# Fitting a minibinder to an exposed strand on a histidine phosphatase family protein

An exposed β-strand edge offers backbone hydrogen bonds to a partner, but that partner must also suit the greasy and charged side chains around it. This was the problem posed by a histidine phosphatase family protein from Collinsella tanakaei, where a strand bearing aromatic residues lay between acidic groups and a partly hydrophobic helix. All structures and binding effects described here were predicted by computation, and none was measured.

Target sequence: MIKKLILVRHGKAQGLQPGQSDFDRALTDEARSVLASVDGFMRSFYLLDAHSASHATLWSSPAVRAMQTAHEVDLALGAGHDIVPVDSIWEQDADTFADQIAATDADCLIAVGHIPMLNDMIERLCGVELSLKPGGMAAIDMDETGRTGELEWFVQGPAID

Starting minibinder, 63 residues: MEVIKRTEVIERKGVEYVVVHRVDGGYAIFPASKAEKNMRQVMRYAPVANEDLRRKERERRRR

This is the structural model for those sequences.
């Protein structure tokens, strides 16, 4: 069972370049700088208890912008977490992602991904209609079913752009 | 130094939320049922967050 689920929208990505796939779009330089700064993820993670921060399981969409964002999450948590690529997040397959969450044992799971699925998951899990912006995150206290929970907090960093 | 700029209470679909606006331009949203616990965490770590900011600023300037 997962006790705490944190859903993170990747930071702002550069526009699609000629010949580039969407999968390969990277974060803008500004987004990387903001996420790495003291204004980025560090200000949010003191809402997370020390045990959860040091023992978090970290999942990400395999897309470049998500993996880059997950790297900044790892650094903010104290570094040393394995970032597990999870295809259902890239594919925005909410049913598969929900099944994977329910089947996982973790005190804290952090997943970096994309909208609309992350917004849909927040509503599915805790009945709250919120819109994540780049770098924003929602923490959900999961119940024993692994299928629902209660919103604990929603945090959005300073405006990027 | 103050981490919190202001707070407000909003309601959506019959549920109350506390919105905490931060000095850095960010914000946090807590359901009212979670707000007391979450505000204690914000207030407990505000001095730590300020010291972290000062440390990171010193490191950046030395580069």
């Amino acid at each position: 069972m997962i006790k705490k689920l944190i859903l993170v929208r990747h930071g702002k990505a550069q526009g699609l370049q000629p010949g580039q796939s969407d999968f390969d779009r990277a974060l803008t330089d500004e987004a990387r700088s903001v996420l790495a700064s003291v204004d980025g993820f560090m200000r949010s993670f003191y809402l997370l208890d020390a045990h959860s921060a040091s023992h978090a399981t970290l999942w990400s969409s395999p897309a470049v912008r998500a993996m880059q964002t997950a790297h900044e999450v790892d650094l903010a948590l104290g570094a040393g977490h394995d970032i597990v690529p999870v295809d259902s997040i890239w594919e925005q397959d909410a049913d598969t992602f929900a099944d994977q969450i329910a089947a996982t044992d973790a005190d804290c799971l952090i997943a970096v991904g994309h909208i609309p699925m992350l917004n849909d998951m927040i509503e599915r899990l805790c009945g709250v209609e919120l819109s994540l912006k780049p770098g924003g995150m929602a923490a959900i206290d999961m119940d024993e079913t692994g299928r629902t929970g209660e919103l604990e907090w929603f945090v959005q960093g300073p405006a990027i752009d | 130094m103050e981490v919190i700029k202001r707070t407000e209470v909003i309601e959506r679909k019959g549920v109350e939320y506390v919105v905490v606006h931060r000095v850095d331009g960010g914000y946090a949203i807590f359901p009212a049922s979670k707000a007391e616990k979450n505000m204690r965490q914000v207030m407990r770590y505000a001095p730590v967050a300020n010291e972290d900011l000062r440390r990171k600023e010193r490191e950046r300037r030395r580069r």

In the starting model, Y27 and I29 on the binder's third strand paired through their backbones with target Q156 and F154, while the binder's helix lay against target V38, M42 and Y46. Each variant below was made by editing the best design so far and was compared with it.

## 1. I29→M

The edit I29→M gave a large predicted gain. Like isoleucine, methionine kept this third-strand position hydrogen bonded to the backbone of target F154 and rested against that residue. Elsewhere, binder A49 and L53 lost contact with target Y46 and V38. A flexible, unbranched chain may have fitted better here, although the contacts alone did not explain the gain. M29 was carried forward.

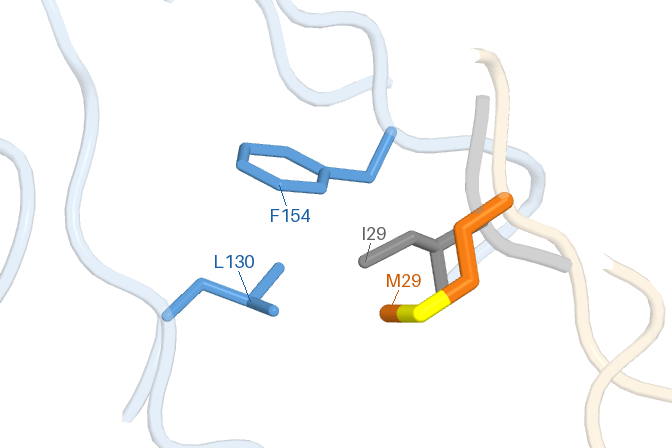
I29→M beside target L130 and F154, with the old side chain in gray, the new one in orange and target residues in blue. Dashes in these pictures mark polar contacts in a single prediction; some don't hold up in repeat predictions, and the text doesn't count them.

## 2. N38→F

With N38→F in the binder's helix, the variant scored far below the best design so far. Asparagine had hydrogen bonded to the backbone of target E152 and touched W153. Phenylalanine touched target L47, E152 and W153 but could not supply that bond. The binder shifted, and its K34 lost a salt bridge to target E150. Added hydrophobic contact apparently could not make up for a lost polar anchor and displaced neighbours.

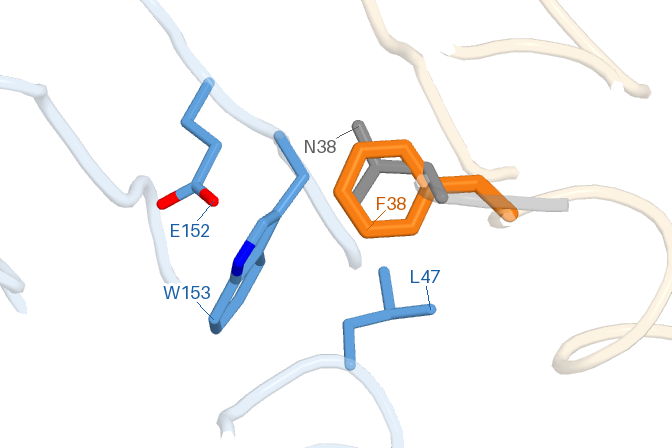
N38→F with target L47, E152 and W153.

## 3. G26→E

G26→E made the modelled interaction much weaker. Glycine, in the third strand, had only grazed target Q156, G157 and P158. Glutamate pressed against target R43, V155 and G157 and formed a salt bridge with R43, but the binder moved on the target. The absence of a side chain may have been what let the strands lie comfortably together, so G26 stayed.

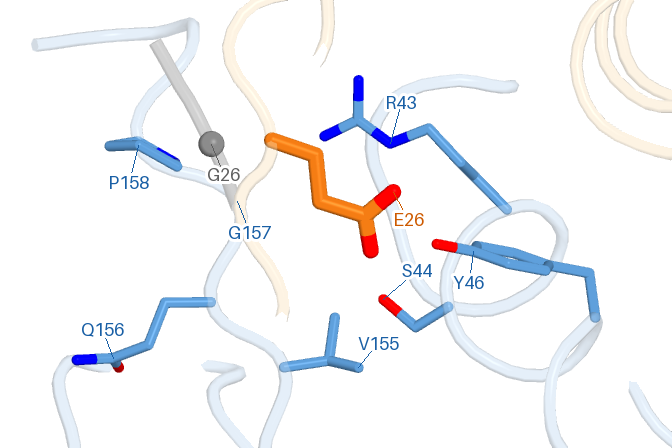
G26→E among target R43, Y46 and the stretch from V155 to P158.

## 4. F30→Y

A large predicted loss followed F30→Y. Either ring at this third-strand position lay against target W153, but with tyrosine the binder shifted and its K37 lost the salt bridge to target E152. Tyrosine adds only a hydroxyl, which is costly to take out of water without a hydrogen bond partner. That cost, or the extra length, may have been responsible.

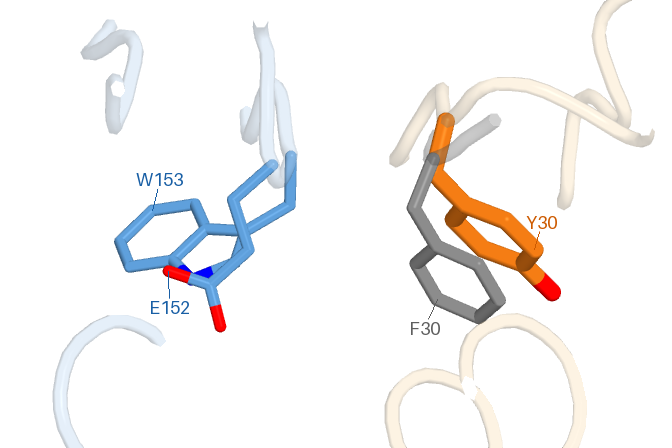
F30→Y next to target E152 and W153.

## 5. R12→E

Reversing a charge with R12→E left the predicted interaction essentially unchanged. In the best design so far, this first-strand arginine only brushed target E129 and L130, and glutamate made no lasting contact. The position seemed too peripheral for its charge to matter, and R12 was retained.

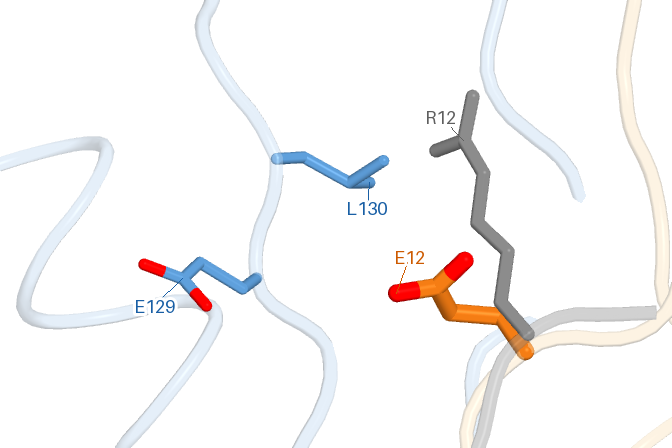
R12→E near target E129 and L130.

## 6. R22→Y

The R22→Y variant scored above the best design so far. Arginine, on the second strand, had no stable partner, whereas tyrosine settled against target R43. Binder D24 also gained a salt bridge to R43 and a backbone hydrogen bond with target A159, and binder R44 met target Y46. An aromatic ring is plausibly a better neighbour for the target's arginine than another positive charge. Y22 was kept alongside M29.

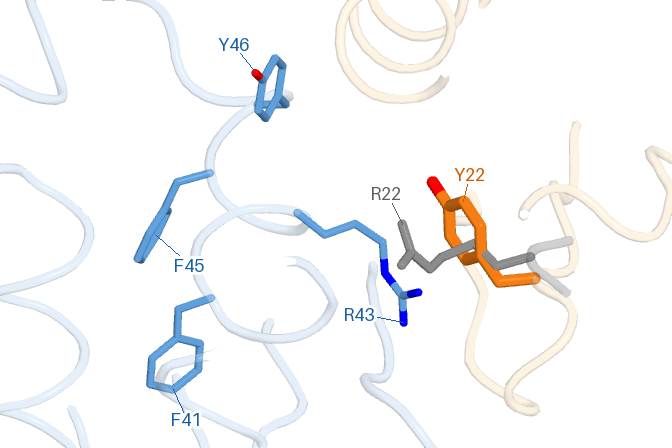
R22→Y with target F41, R43, F45 and Y46.

## 7. D24→N + A49→V

Together, D24→N + A49→V weakened the modelled interaction. In the binder's loop, asparagine replaced a like-charge approach to target D39 with a hydrogen bond, but gave up the salt bridge to target R43 and the backbone bond to A159. In the helix, valine made fuller contact with target V38 than alanine had. The lost loop bonds may have outweighed these additions, though neither edit was tested alone.

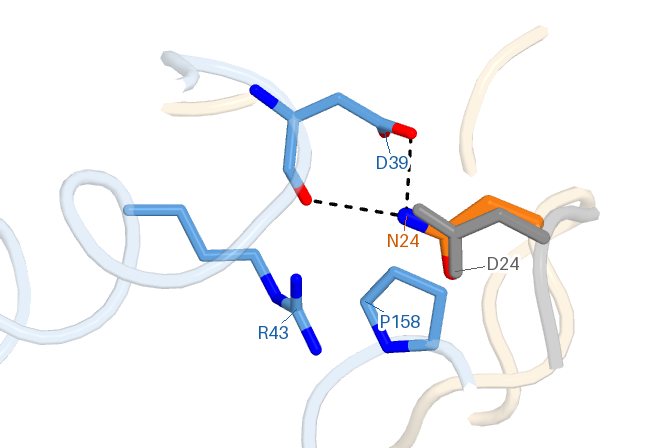
D24→N with target D39, R43 and P158.

## 8. K13→N

K13→N scored about level with the best design so far. The loop lysine had formed a salt bridge with target E129, and asparagine found no consistent partner. Ion pairs at the rim of an interface often contribute little because water competes for both charges, which may have applied here. The edit was not adopted.

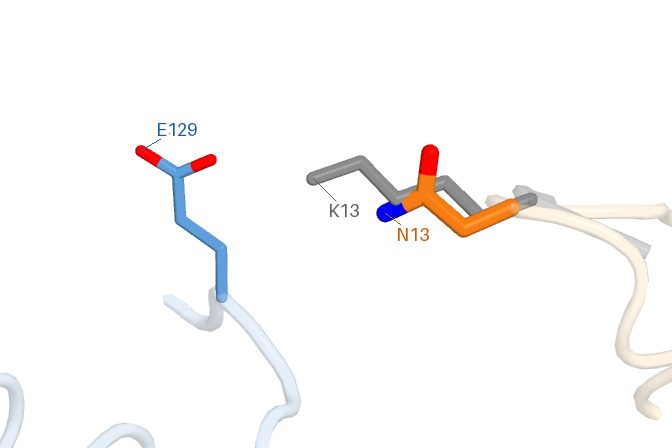
K13→N near target E129.

## 9. D24→G + M29→Y

Combining D24→G + M29→Y brought a predicted loss. Glycine gave up the aspartate's salt bridge with target R43 and the backbone bond to A159, although binder G25 gained a hydrogen bond to R43. Tyrosine preserved the pairing with target F154 and also reached L130 and L151. As in variant 7, replacing D24 accompanied a loss, but its effect could not be separated from that of the other edit.

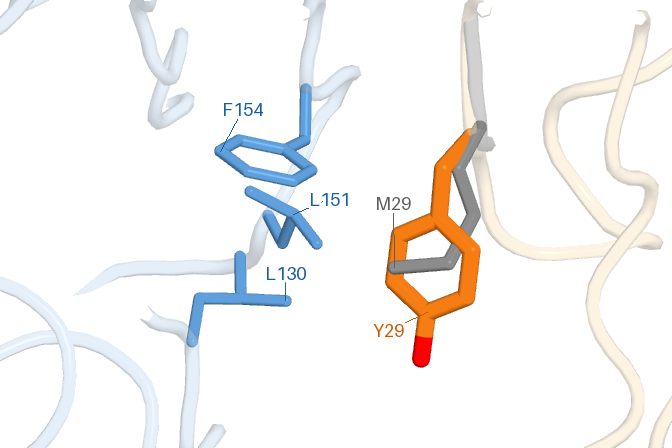
M29→Y against target L130, L151 and F154.

## 10. M29→Y + N38→F

The pair M29→Y + N38→F scored far below the best design so far. Tyrosine kept the backbone bond to target F154 and added contact with L130, while phenylalanine again removed the hydrogen bond to target E152. Binder P31 lost its contact with target L151, and binder K34 its salt bridge to target E150. Since N38→F alone had done similar damage in variant 2, it was the likelier cause, and the effect of Y29 remained uncertain.

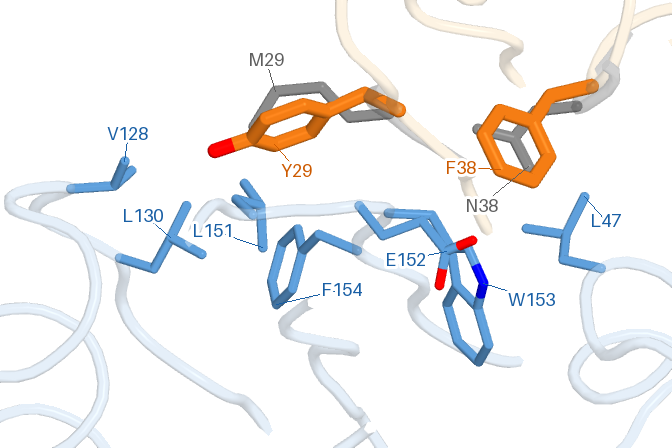
M29→Y + N38→F with target L47, V128, L130 and L151 through F154.

## 11. F30→Y

Repeated on the design containing Y22, F30→Y produced a predicted loss, less severe than before. Contact with target W153 persisted, but binder Y45 lost its hydrogen bond to the backbone of target V38. Different bonds were lost in the two backgrounds, suggesting that the hydroxyl fitted poorly and that other parts of the interface adjusted around it.

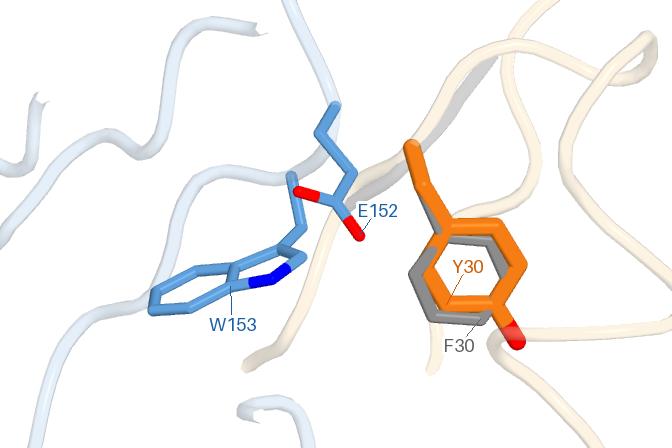
F30→Y alongside target E152 and W153.

## 12. K37→Q

Neither a gain nor a loss was predicted for K37→Q. The helix lysine had formed a salt bridge with target E152, which glutamine only skimmed, while binder Q41 picked up contact with target Y46. Either the bridge was worth little or the new contact offset its removal. K37 stayed in place.

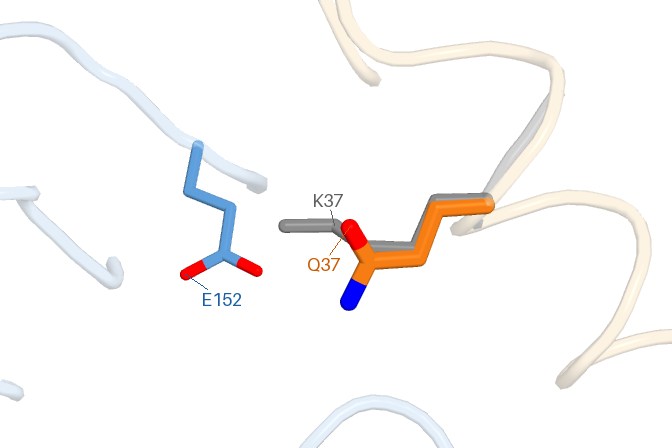
K37→Q beside target E152.

## 13. R44→A

Shortening a helix side chain with R44→A made no appreciable difference to the modelled interaction. Alanine touched target Y46, as arginine had. The useful contact probably came from atoms near the backbone, with little owed to the charged tip. The edit was not carried forward.

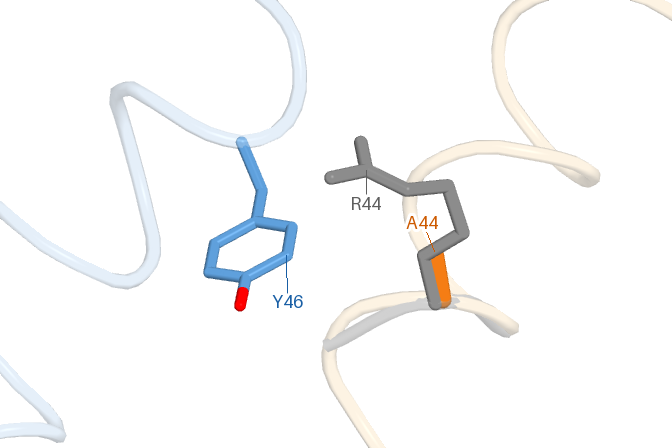
R44→A against target Y46.

## 14. F30→L

The F30→L variant scored on a par with the best design so far. Leucine maintained contact with target W153, and binder P31 and K34 gained contacts with target E152 and L151, respectively. Read alongside the tyrosine variants, this suggested that position 30 needed a nonpolar side chain but not necessarily a ring. F30 was retained.

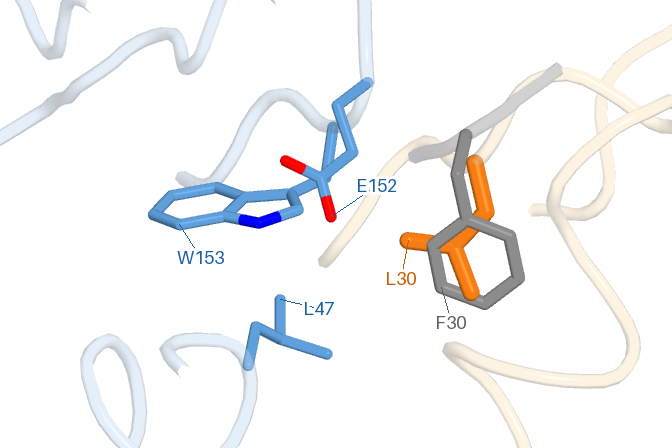
F30→L with target L47, E152 and W153.

## 15. Y45→A

Y45→A led to a large predicted loss. From the binder's helix, tyrosine had lain across target V38, R43 and Y46 and hydrogen bonded to D39 and the backbone of V38. Alanine kept only the Y46 contact, and binder D24 also lost its backbone bond to target A159. The broad ring and its polar tip appeared to anchor this side of the interface.

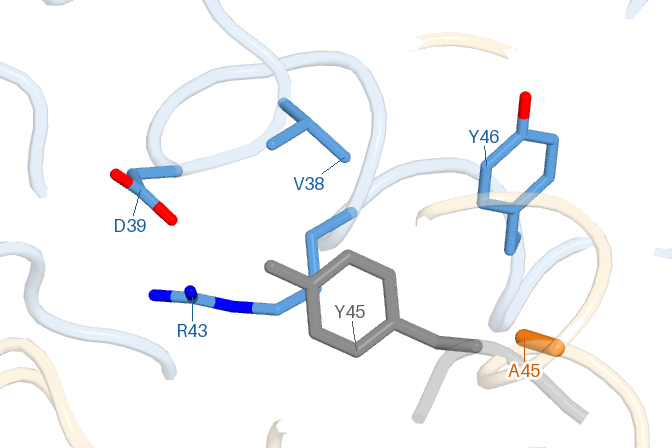
Y45→A among target V38, D39, R43 and Y46.

## 16. Y45→R

The modelled interaction got weaker with Y45→R. Although long and able to donate hydrogen bonds, arginine touched only target Y46 and reproduced neither of the tyrosine's bonds to V38 and D39. Size alone seemed insufficient, and a positive charge may have been unwelcome near target R43. Y45 remained.

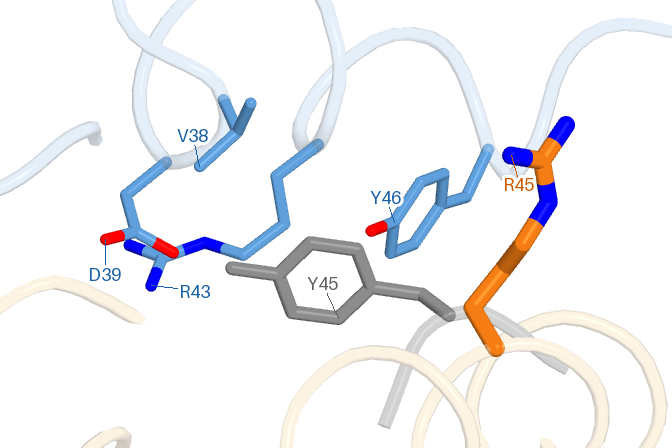
Y45→R with target V38, D39, R43 and Y46.

## 17. K34→R + Q41→G

K34→R + Q41→G yielded a predicted gain. In the loop before the binder's helix, arginine preserved the lysine's salt bridges with target D141 and E150 and added a hydrogen bond to the backbone of L151. Glycine, in the helix, largely gave up the glutamine's contact with target L47, while binder R44 and Y45 gained hydrogen bonds to the target's Y46 backbone and R43, respectively. Arginine's broader array of donors may have helped, as may the room left by glycine, but neither edit was isolated. Both were kept.

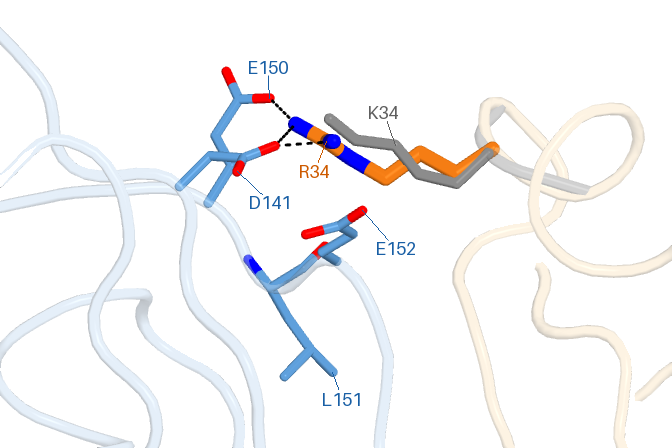
K34→R with target D141, E150, L151 and E152.

## The resulting design

Variant 17 was the best overall. It carried R22→Y + I29→M + K34→R + Q41→G, scored far above the starting design and had a confidently predicted interface.

Final sequence: MEVIKRTEVIERKGVEYVVVHYVDGGYAMFPASRAEKNMRGVMRYAPVANEDLRRKERERRRR

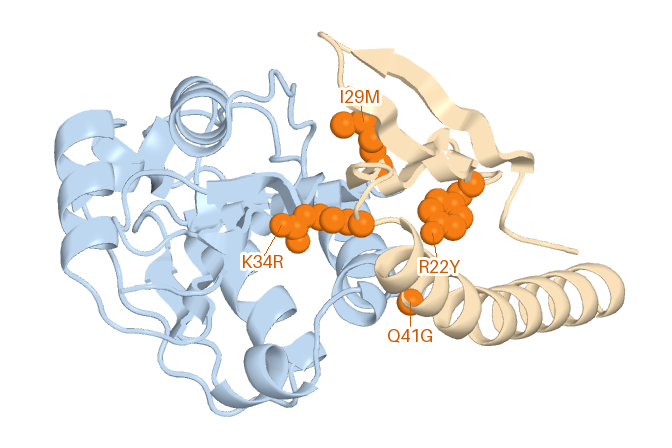
The whole final complex, with the target in pale blue, the binder in pale orange and side chains that differ from the start as orange spheres.

## What this target wants from a binder

The predictions favored a binder strand paired with target F154 and Q156 through positions 29 and 27. Along that strand, they preferred methionine to isoleucine at 29, glycine to glutamate at 26, and a nonpolar phenylalanine or leucine at 30 against target W153. On the binder's helix, they favored asparagine at 38 to bond with the backbone of target E152, and tyrosine at 45 to span target V38, D39, R43 and Y46.

Around this core, the models favored tyrosine at binder position 22 beside target R43. Aspartate at 24, arginine at 34 facing target D141 and E150, and glycine at 41 were also favored, though only on the evidence of paired edits. Binder positions 12, 13, 37 and 44 each tolerated the loss of a positive charge.

The edits to avoid, by these predictions, were glutamate at 26, tyrosine at 30, a bulky ring at 38, and alanine or arginine at 45. Extra contacts were no guarantee of a predicted gain, particularly when they came with a shifted binder or a lost hydrogen bond to the target's backbone.